# Fitting a Nanobody to a Loop-Rich Surface of Orotate Phosphoribosyltransferase

The site considered here, on a bacterial orotate phosphoribosyltransferase, poses a mixed chemical problem. It is built mostly of loops, in which nonpolar side chains and exposed backbone lie close to charged groups of both signs. A binder has to cover the first while accommodating the rest.

Target sequence: METREKQLLDLLFERSYEERDVILTSGKRSKYYIDGKQTTLHPKGATLVGELFYERIRASGVRVDAVGGPTLGADPIVTAITIASYLRRDPIPGFIIRKEPKKHGTMQWIEGVKSLFPGASVVLVEDVMTTGGSLLKAVRVVRELGYRVSLAGVLVDRLEGGREALEAESVPFFSLFTIEDLKNRGMDA

Starting nanobody: QVQLQESGGGLVQAGGSLRLSCAASAAISSFDVVGWYRQAPGKERAAAAAADKDGETWAADSVKGRFTISRDNAKNTVYLQMNSLKPEDTAVYYCAAANRREFDDIYWGQGTQVTVSS

Modelled complex:
């Protein structure tokens, strides 16, 4: 009997996580590579991501009018959450934050503008977070457009200062997994 | 089909006040949220203030304490009282309304110009 969290961690380890070896004489590894899209675009991965993000968002108790995130890594996560919420009869609409603004239009940074309204409280998501720069930019864009960010969440936190950076901007934060979860999974295999 | 029509815009000196009105063709009590967006020259449209069905209100940090939204369900009208106006408040102001129960579209007015001179 495996939990959904365990199944998703296994899938992340198998499809998204890679230890890129330069093995020095000391035995040290040079880096860890994570491509979250190999899991978030997988049928099982998308299902588990949608369900687990939805549950963490609702368990937090924050007001959630919409969920969004910076393209491209967030896009499948946002959609998976919208689907999970609809199947639970507790709908959360989604939006996408562009990397660059459109040249024309009323909401130049946002795809899915019909998901938002004045004063909306949103949750922002991302697949893999390093320093938090991408997600912080998304927070600034959303706030400048007049929306509130009630929570941020990521599939994998690499533990490179992103949580601290988001919390310093008064954005509560969660991750489903960290880089240590993936490293430990590899040691226990 | 819902129609929103703004009025009350115009030219005002810094420090002055204006009251914007938004008349709706459908009962505003039927919307989960009503609000105001604004679009300053060279900027994208941003939310300024909102009111929900229960009378709770919200205002963007840039206008908090200066702008007050209200709704009059009997007159089918949304108001934005703008006090202590600054030149940076110069924008086209748009009334907006949404009902989220059926994933309905957000409805927009045509906009009214507010110009604040120094």
């Amino acid at each position: 009997m495996e939990t959904r969290e365990k199944q998703l961690l296994d899938l992340l380890f198998e499809r998204s996580y890679e230890e890129r070896d330069v093995i020095l004489t000391s035995g040290k590894r040079s880096k860890y590579y994570i491509d979250g899209k190999q899991t978030t675009l997988h049928p099982k991965g998308a299902t588990l991501v949608g369900e687990l993000f939805y549950e963490r968002i609702r368990a937090s108790g924050v007001r959630v009018d919409a969920v969004g995130g910076p393209t491209l890594g967030a896009d499948p996560i946002v959609t998976a959450i919208t689907i999970a919420s609809y199947l639970r009869r507790d709908p959360i609409p989604g939006f996408i934050i562009r990397k660059e603004p459109k040249k024309h239009g009323t909401m130049q940074w946002i795809e899915g503008v019909k998901s938002l309204f004045p004063g909306a409280s949103v949750v922002l998501v991302e697949d893999v977070m390093t320093t938090g720069g991408s997600l912080l930019k998304a927070v600034r864009v959303v706030r400048e457009l007049g929306y509130r960010v009630s929570l941020a969440g990521v599939l994998v936190d690499r533990l490179e200062g992103g949580r601290e950076a988001l919390e310093a901007e008064s954005v509560p934060f969660f991750s489903l997994f960290t880089i240590e979860d993936l490293k430990n999974r590899g040691m226990d295999a | 089909q819902v129609q929103l029509q703004e009025s009350g815009g115009g030219l005002v000196q810094a420090g002055g006040s204006l009251r914007l009105s938004c008349a709706a063709s459908a009962a505003i009590s039927s919307f989960d949220v009503v609000g105001w967006y604004r679009q300053a020259p060279g900027k994208e449209r941003a939310a300024a203030a909102a009111a929900d069905k229960d009378g709770e209100t919200w205002a963007a940090d840039s206008v908090k304490g200066r702008f007050t939204i209200s709704r009059d369900n009997a007159k089918n009208t949304v108001y934005l009282q703008m006090n202590s106006l600054k030149p940076e408040d110069t924008a086209v102001y748009y009334c907006a309304a949404a009902n989220r129960r059926e994933f309905d579209d957000i409805y927009w007015g045509q906009g009214t110009q507010v110009t604040v001179s120094s």

Residues are numbered sequentially along each chain, not by an antibody scheme. All structures and outcomes described here are model predictions, untested by experiment. Each mutant is built on the current lead, the best design up to that point, and compared with it.

## The glycine patch and the Phe117 loop

Trp58 to Ala, applied to CDR2 of the starting binder, yields a looser predicted binder. The tryptophan lies across the target's Gly119, Gly146 and Arg148, whereas the mutant cannot be placed reliably on the target. Glycines leave their backbone open to a flat ring, and a methyl group is probably too small to cover it.

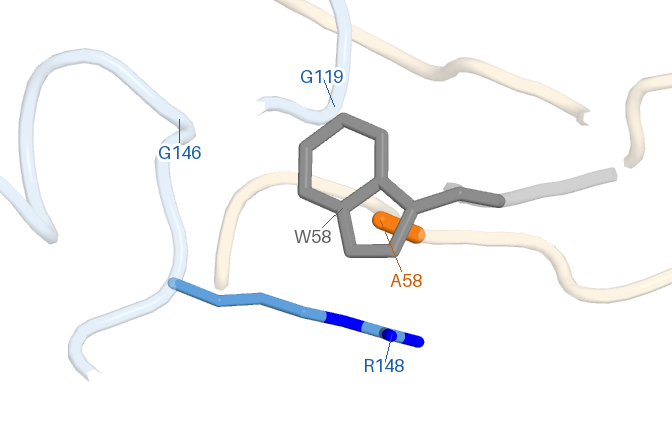
Trp58 to Ala near the target's Gly119, Gly146 and Arg148, with the old side chain gray, the new one orange and target residues blue. Throughout, dashed lines are the polar contacts of just the one model drawn; the text counts only contacts that most of the models share.

After Ile106 to Gln in CDR3, the binder is predicted to hold the target more tightly, and this mutant becomes the current lead. Isoleucine rests against the target's Phe117, while glutamine hydrogen-bonds to the backbone of its Lys114, suggesting that a polar tip suits this exposed loop. Elsewhere, the binder's Glu44 gains a hydrogen bond to the backbone of target Trp109, and its Ala96 meets target Pro118.

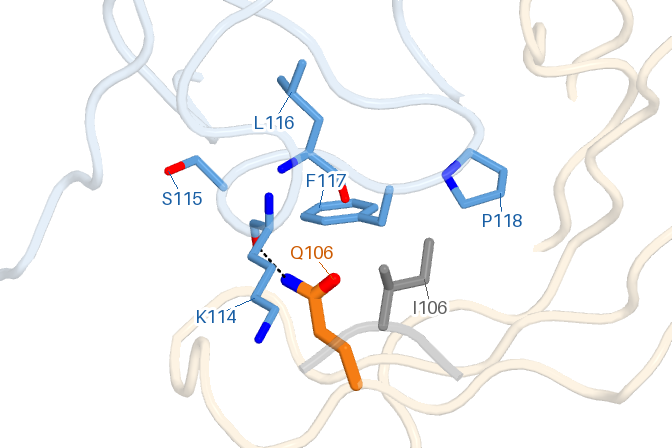
Ile106 to Gln beside target residues Lys114 to Pro118.

Of the current lead and a mutant combining Val33 to Met in CDR1 with Gln106 to Thr, the better predicted binder is the lead, by a wide margin. Methionine keeps contact with the target's Phe117 and extends to Gly119. The shorter threonine loses the backbone hydrogen bond and only grazes target Leu116 and Phe117. Either edit could be responsible.

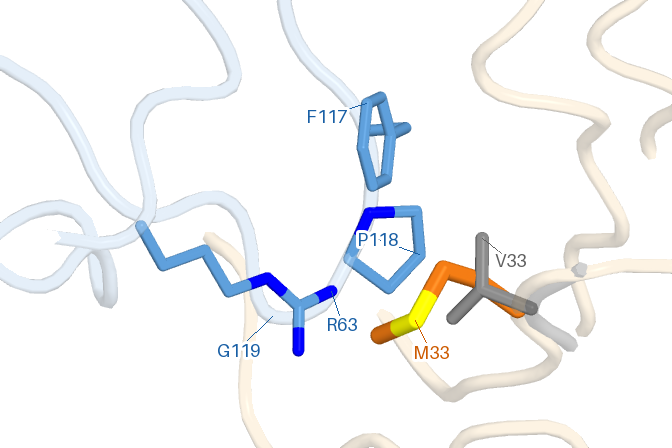
Val33 to Met with the target's Arg63, Phe117, Pro118 and Gly119.

Incorporating Gly35 to Val in CDR1 together with Trp58 to Lys is expected to reduce affinity sharply. No dependable binding geometry emerges. Valine adds bulk where glycine skims the target's Pro118, and lysine replaces a ring with a positive charge beside target Arg148. Both are plausible liabilities, which this mutant cannot separate.

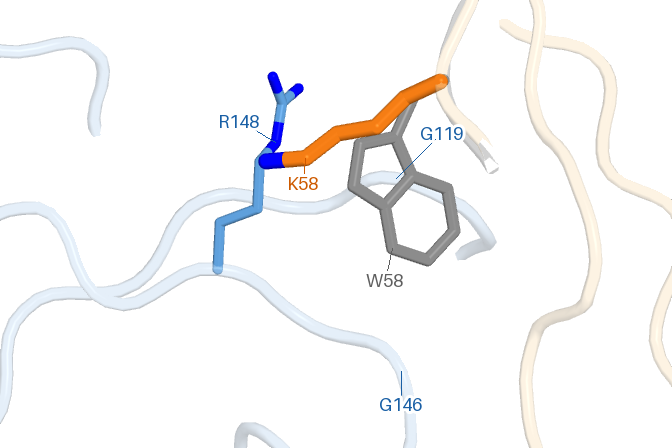
Trp58 to Lys, laid onto the earlier design's pose, near the target's Gly119, Gly146 and Arg148.

## The arginine edge and neighbouring surfaces

Predicted affinity after Glu56 to Lys in CDR2 is reduced. Glutamate sits at the fringe of the target's Arg63 and Arg148, while lysine makes no lasting contact. Even a lightly touching acid may benefit from nearby positive charge, which would repel lysine.

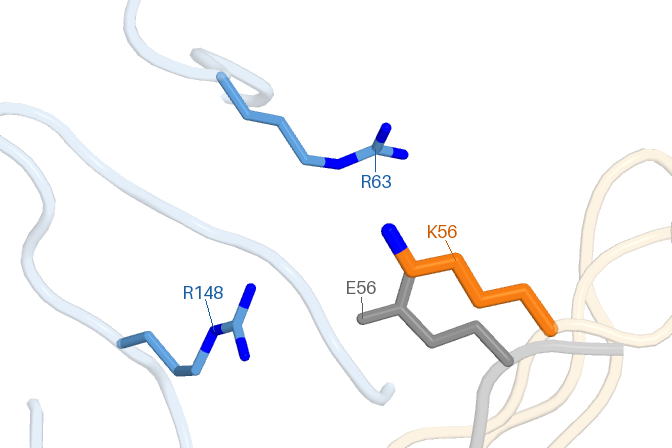
Glu56 to Lys near the target's Arg63 and Arg148.

Taken alone, the Trp58 to Asn mutant is predicted to bind far less tightly than the current lead. As with alanine, the model finds no convincing complex. A small polar amide seems a poor substitute for the broad ring over the target's glycines.

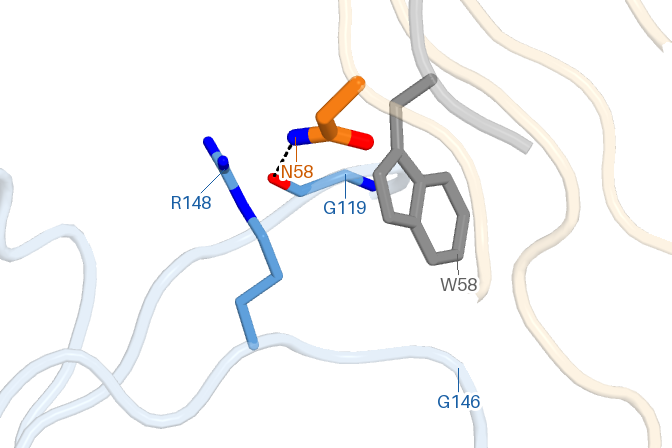
Trp58 to Asn near the target's Gly119, Gly146 and Arg148.

Phe103 to Tyr, applied to CDR3, yields a predicted binder about equivalent to the current lead, and is not retained. Phenylalanine touches the target's Pro93, whereas tyrosine has no persistent partner. This contact apparently contributes little.

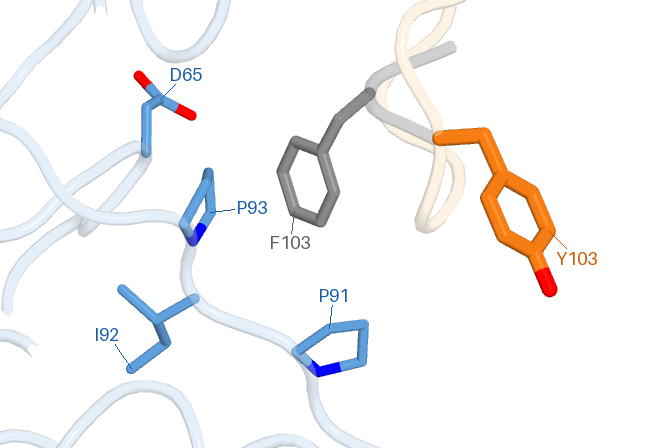
Phe103 to Tyr with the target's Asp65, Pro91, Ile92 and Pro93.

After Val33 to Ala and Arg100 to Met, the binder is expected to hold the target more loosely. Both new side chains still touch the target's Phe117. In CDR3, methionine removes arginine's unfavorable proximity to target Arg63, but also its salt bridge to Asp65. Losing that bridge may be costly, although the smaller residue at 33 could contribute too.

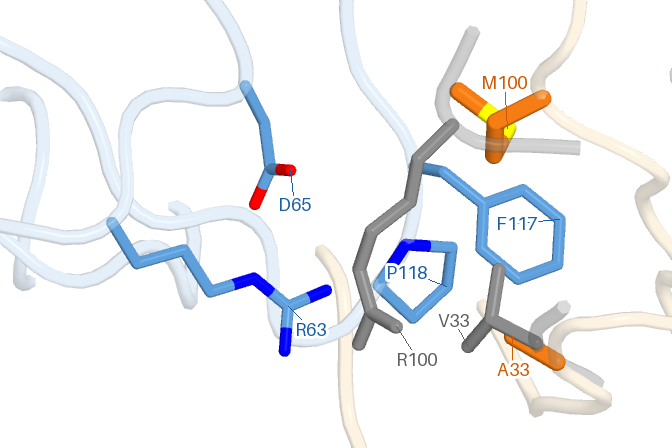
Arg100 to Met and Val33 to Ala with the target's Arg63, Asp65, Phe117 and Pro118.

## The CDR1 and CDR2 face

Between the current lead and the Trp58 to Phe mutant, the better predicted binder is the mutant, which takes over as lead. Phenylalanine meets the same target residues as tryptophan: Gly119, Gly146 and Arg148. The contacts therefore do not explain the gain, though a compact aromatic ring may sit more comfortably here.

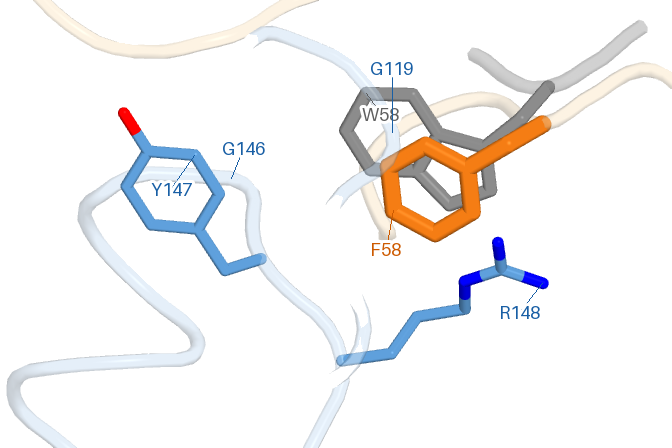
Trp58 to Phe with the target's Gly119, Gly146, Tyr147 and Arg148.

Incorporating Ala50 to Glu in CDR2 along with Arg100 to Lys is predicted to lower affinity greatly. The mutant has no trustworthy placement on the target. Alanine lies against the target's Pro118, where a larger, charged group could be hard to bury, and lysine may alter the pairing with target Asp65. Their individual effects are unresolved.

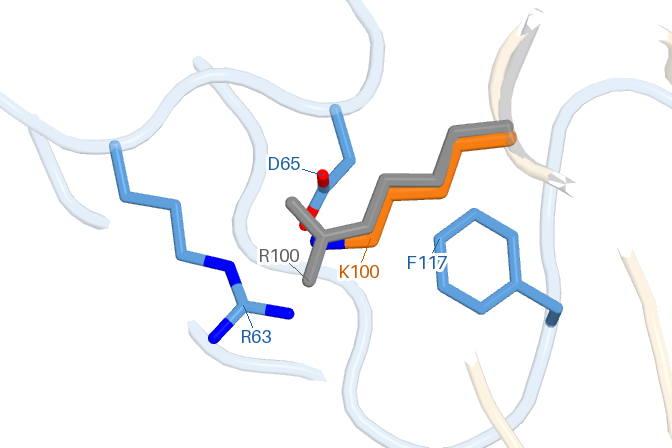
Arg100 to Lys, laid onto the earlier design's pose, near the target's Arg63, Asp65 and Phe117.

Computed affinity after Gly35 to Leu is greatly reduced. As with the mutant carrying valine here, no reliable complex is found, but this time the edit stands alone. The likely reason is that glycine leaves room for the target's Pro118, which a bulky side chain would obstruct.

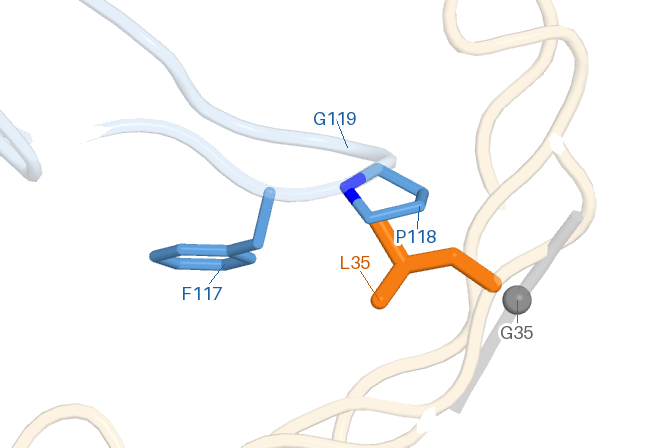
Gly35 to Leu, laid onto the earlier design's pose, near the target's Phe117, Pro118 and Gly119.

The mutant pairing Asp52 to Glu in CDR2 with Asp105 to Lys in CDR3 may well bind more tightly, according to the model, and becomes the current lead. Asp52 has no stable partner, whereas glutamate, one methylene longer, forms salt bridges with the target's Arg63 and Arg148. Position 105 makes no sustained contact before or after. The bridges are the natural explanation, but neither edit is examined alone.

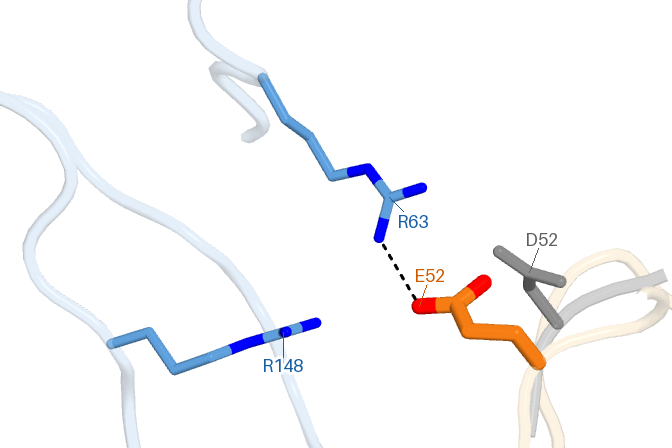
Asp52 to Glu with the target's Arg63 and Arg148.

## Around Phe117 and the adjoining charges

Val33 to Leu, applied to this lead, yields a looser predicted binder. Leucine still touches the target's Phe117, but the binder's Arg100 no longer does. The larger side chain may disturb how neighbouring residues share that ring.

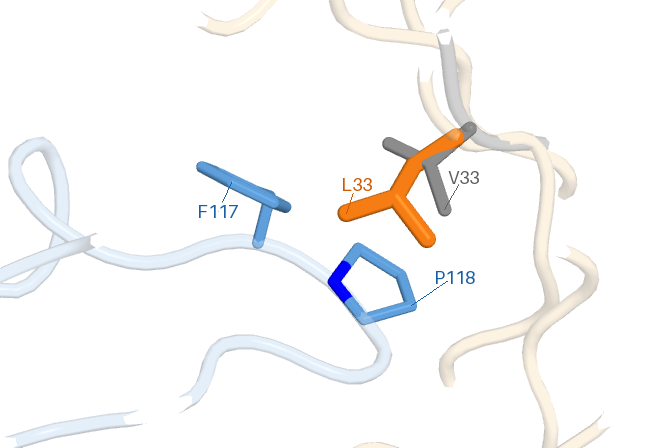
Val33 to Leu with the target's Phe117 and Pro118.

After Val33 to Ile, the binder is predicted to grip the target more loosely than the current lead does. Isoleucine keeps the contact with target Phe117 and adds one with Gly119, so lost contacts do not account for the result. Valine may simply be the best-fitting size.

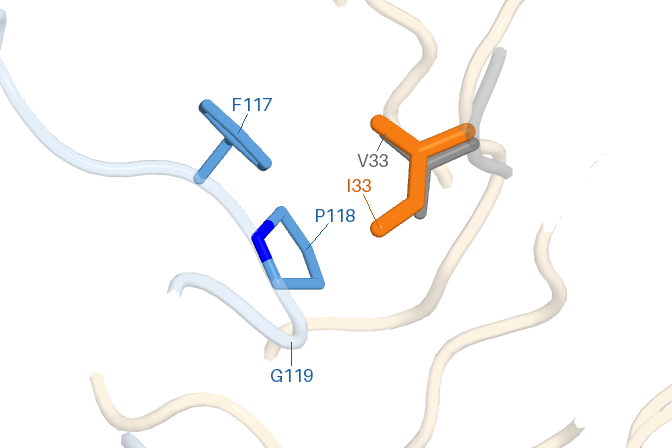
Val33 to Ile with the target's Phe117, Pro118 and Gly119.

Of the current lead and a mutant with Phe58 to Met and Arg100 to Lys, the better predicted binder is the lead. Lysine preserves the salt bridge to the target's Asp65 and the contact with Phe117. Methionine retains target Gly119 and Arg148 but trades Gly146 for Arg63. The binder's Glu52 also loses its bridge to Arg148, and its Tyr37 loses a hydrogen bond to the backbone of target Leu116. Removing the ring may shift the interface, though lysine cannot be excluded as a cause.

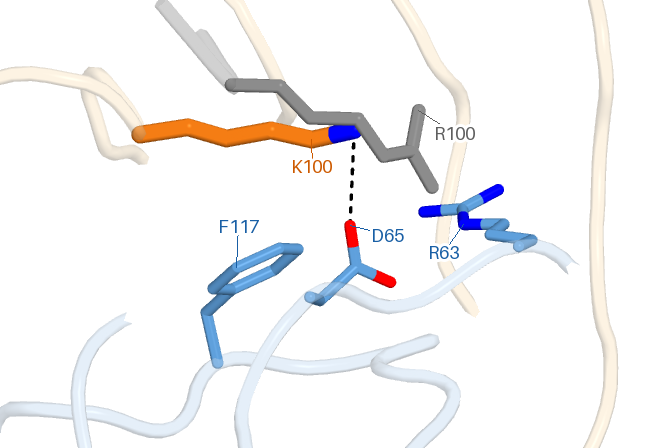
Arg100 to Lys with the target's Arg63, Asp65 and Phe117.

## The assembled interface

The best design overall carries Ile106 to Gln, Trp58 to Phe, Asp52 to Glu and Asp105 to Lys. It is predicted to bind far better than the starting nanobody, with moderate confidence in the modelled interface.

Final sequence: QVQLQESGGGLVQAGGSLRLSCAASAAISSFDVVGWYRQAPGKERAAAAAAEKDGETFAADSVKGRFTISRDNAKNTVYLQMNSLKPEDTAVYYCAAANRREFDKQYWGQGTQVTVSS

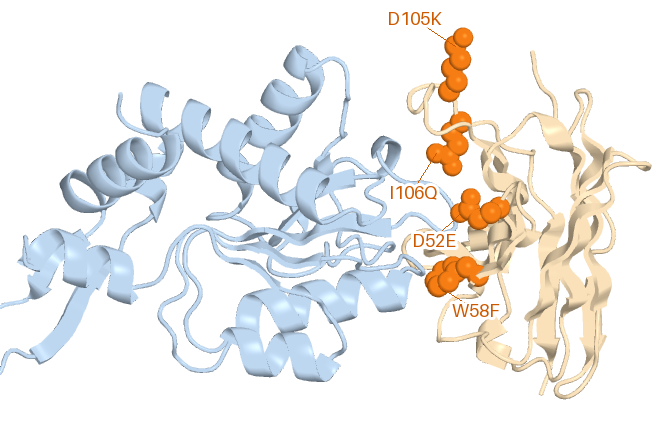
The final complex, with the target pale blue, the binder pale orange and side chains that differ from the start as orange spheres.

The predictions favor a close, uncrowded fit around the target's Phe117 and Pro118, provided by the binder's Val33, Gly35 and Ala50. Framework residues Tyr37, Glu44 and Ala47, which are never varied, add hydrogen bonds to the target's backbone. Gln106 does likewise, reaching target Leu116 in the final model. Binder position 58 calls for an aromatic ring, preferably phenylalanine, over the target's Gly119, Gly146 and Arg148.

Among the charges, the predictions favor glutamates at binder positions 52 and 56 facing the target's Arg63 and Arg148. They also favor keeping Arg100 paired with target Asp65, although that position is only varied alongside others. Position 103 accepts either phenylalanine or tyrosine. The changes to avoid are added bulk at 33 or 35, loss of the ring at 58, positive charge at 56 and, less certainly, a large charged residue at 50.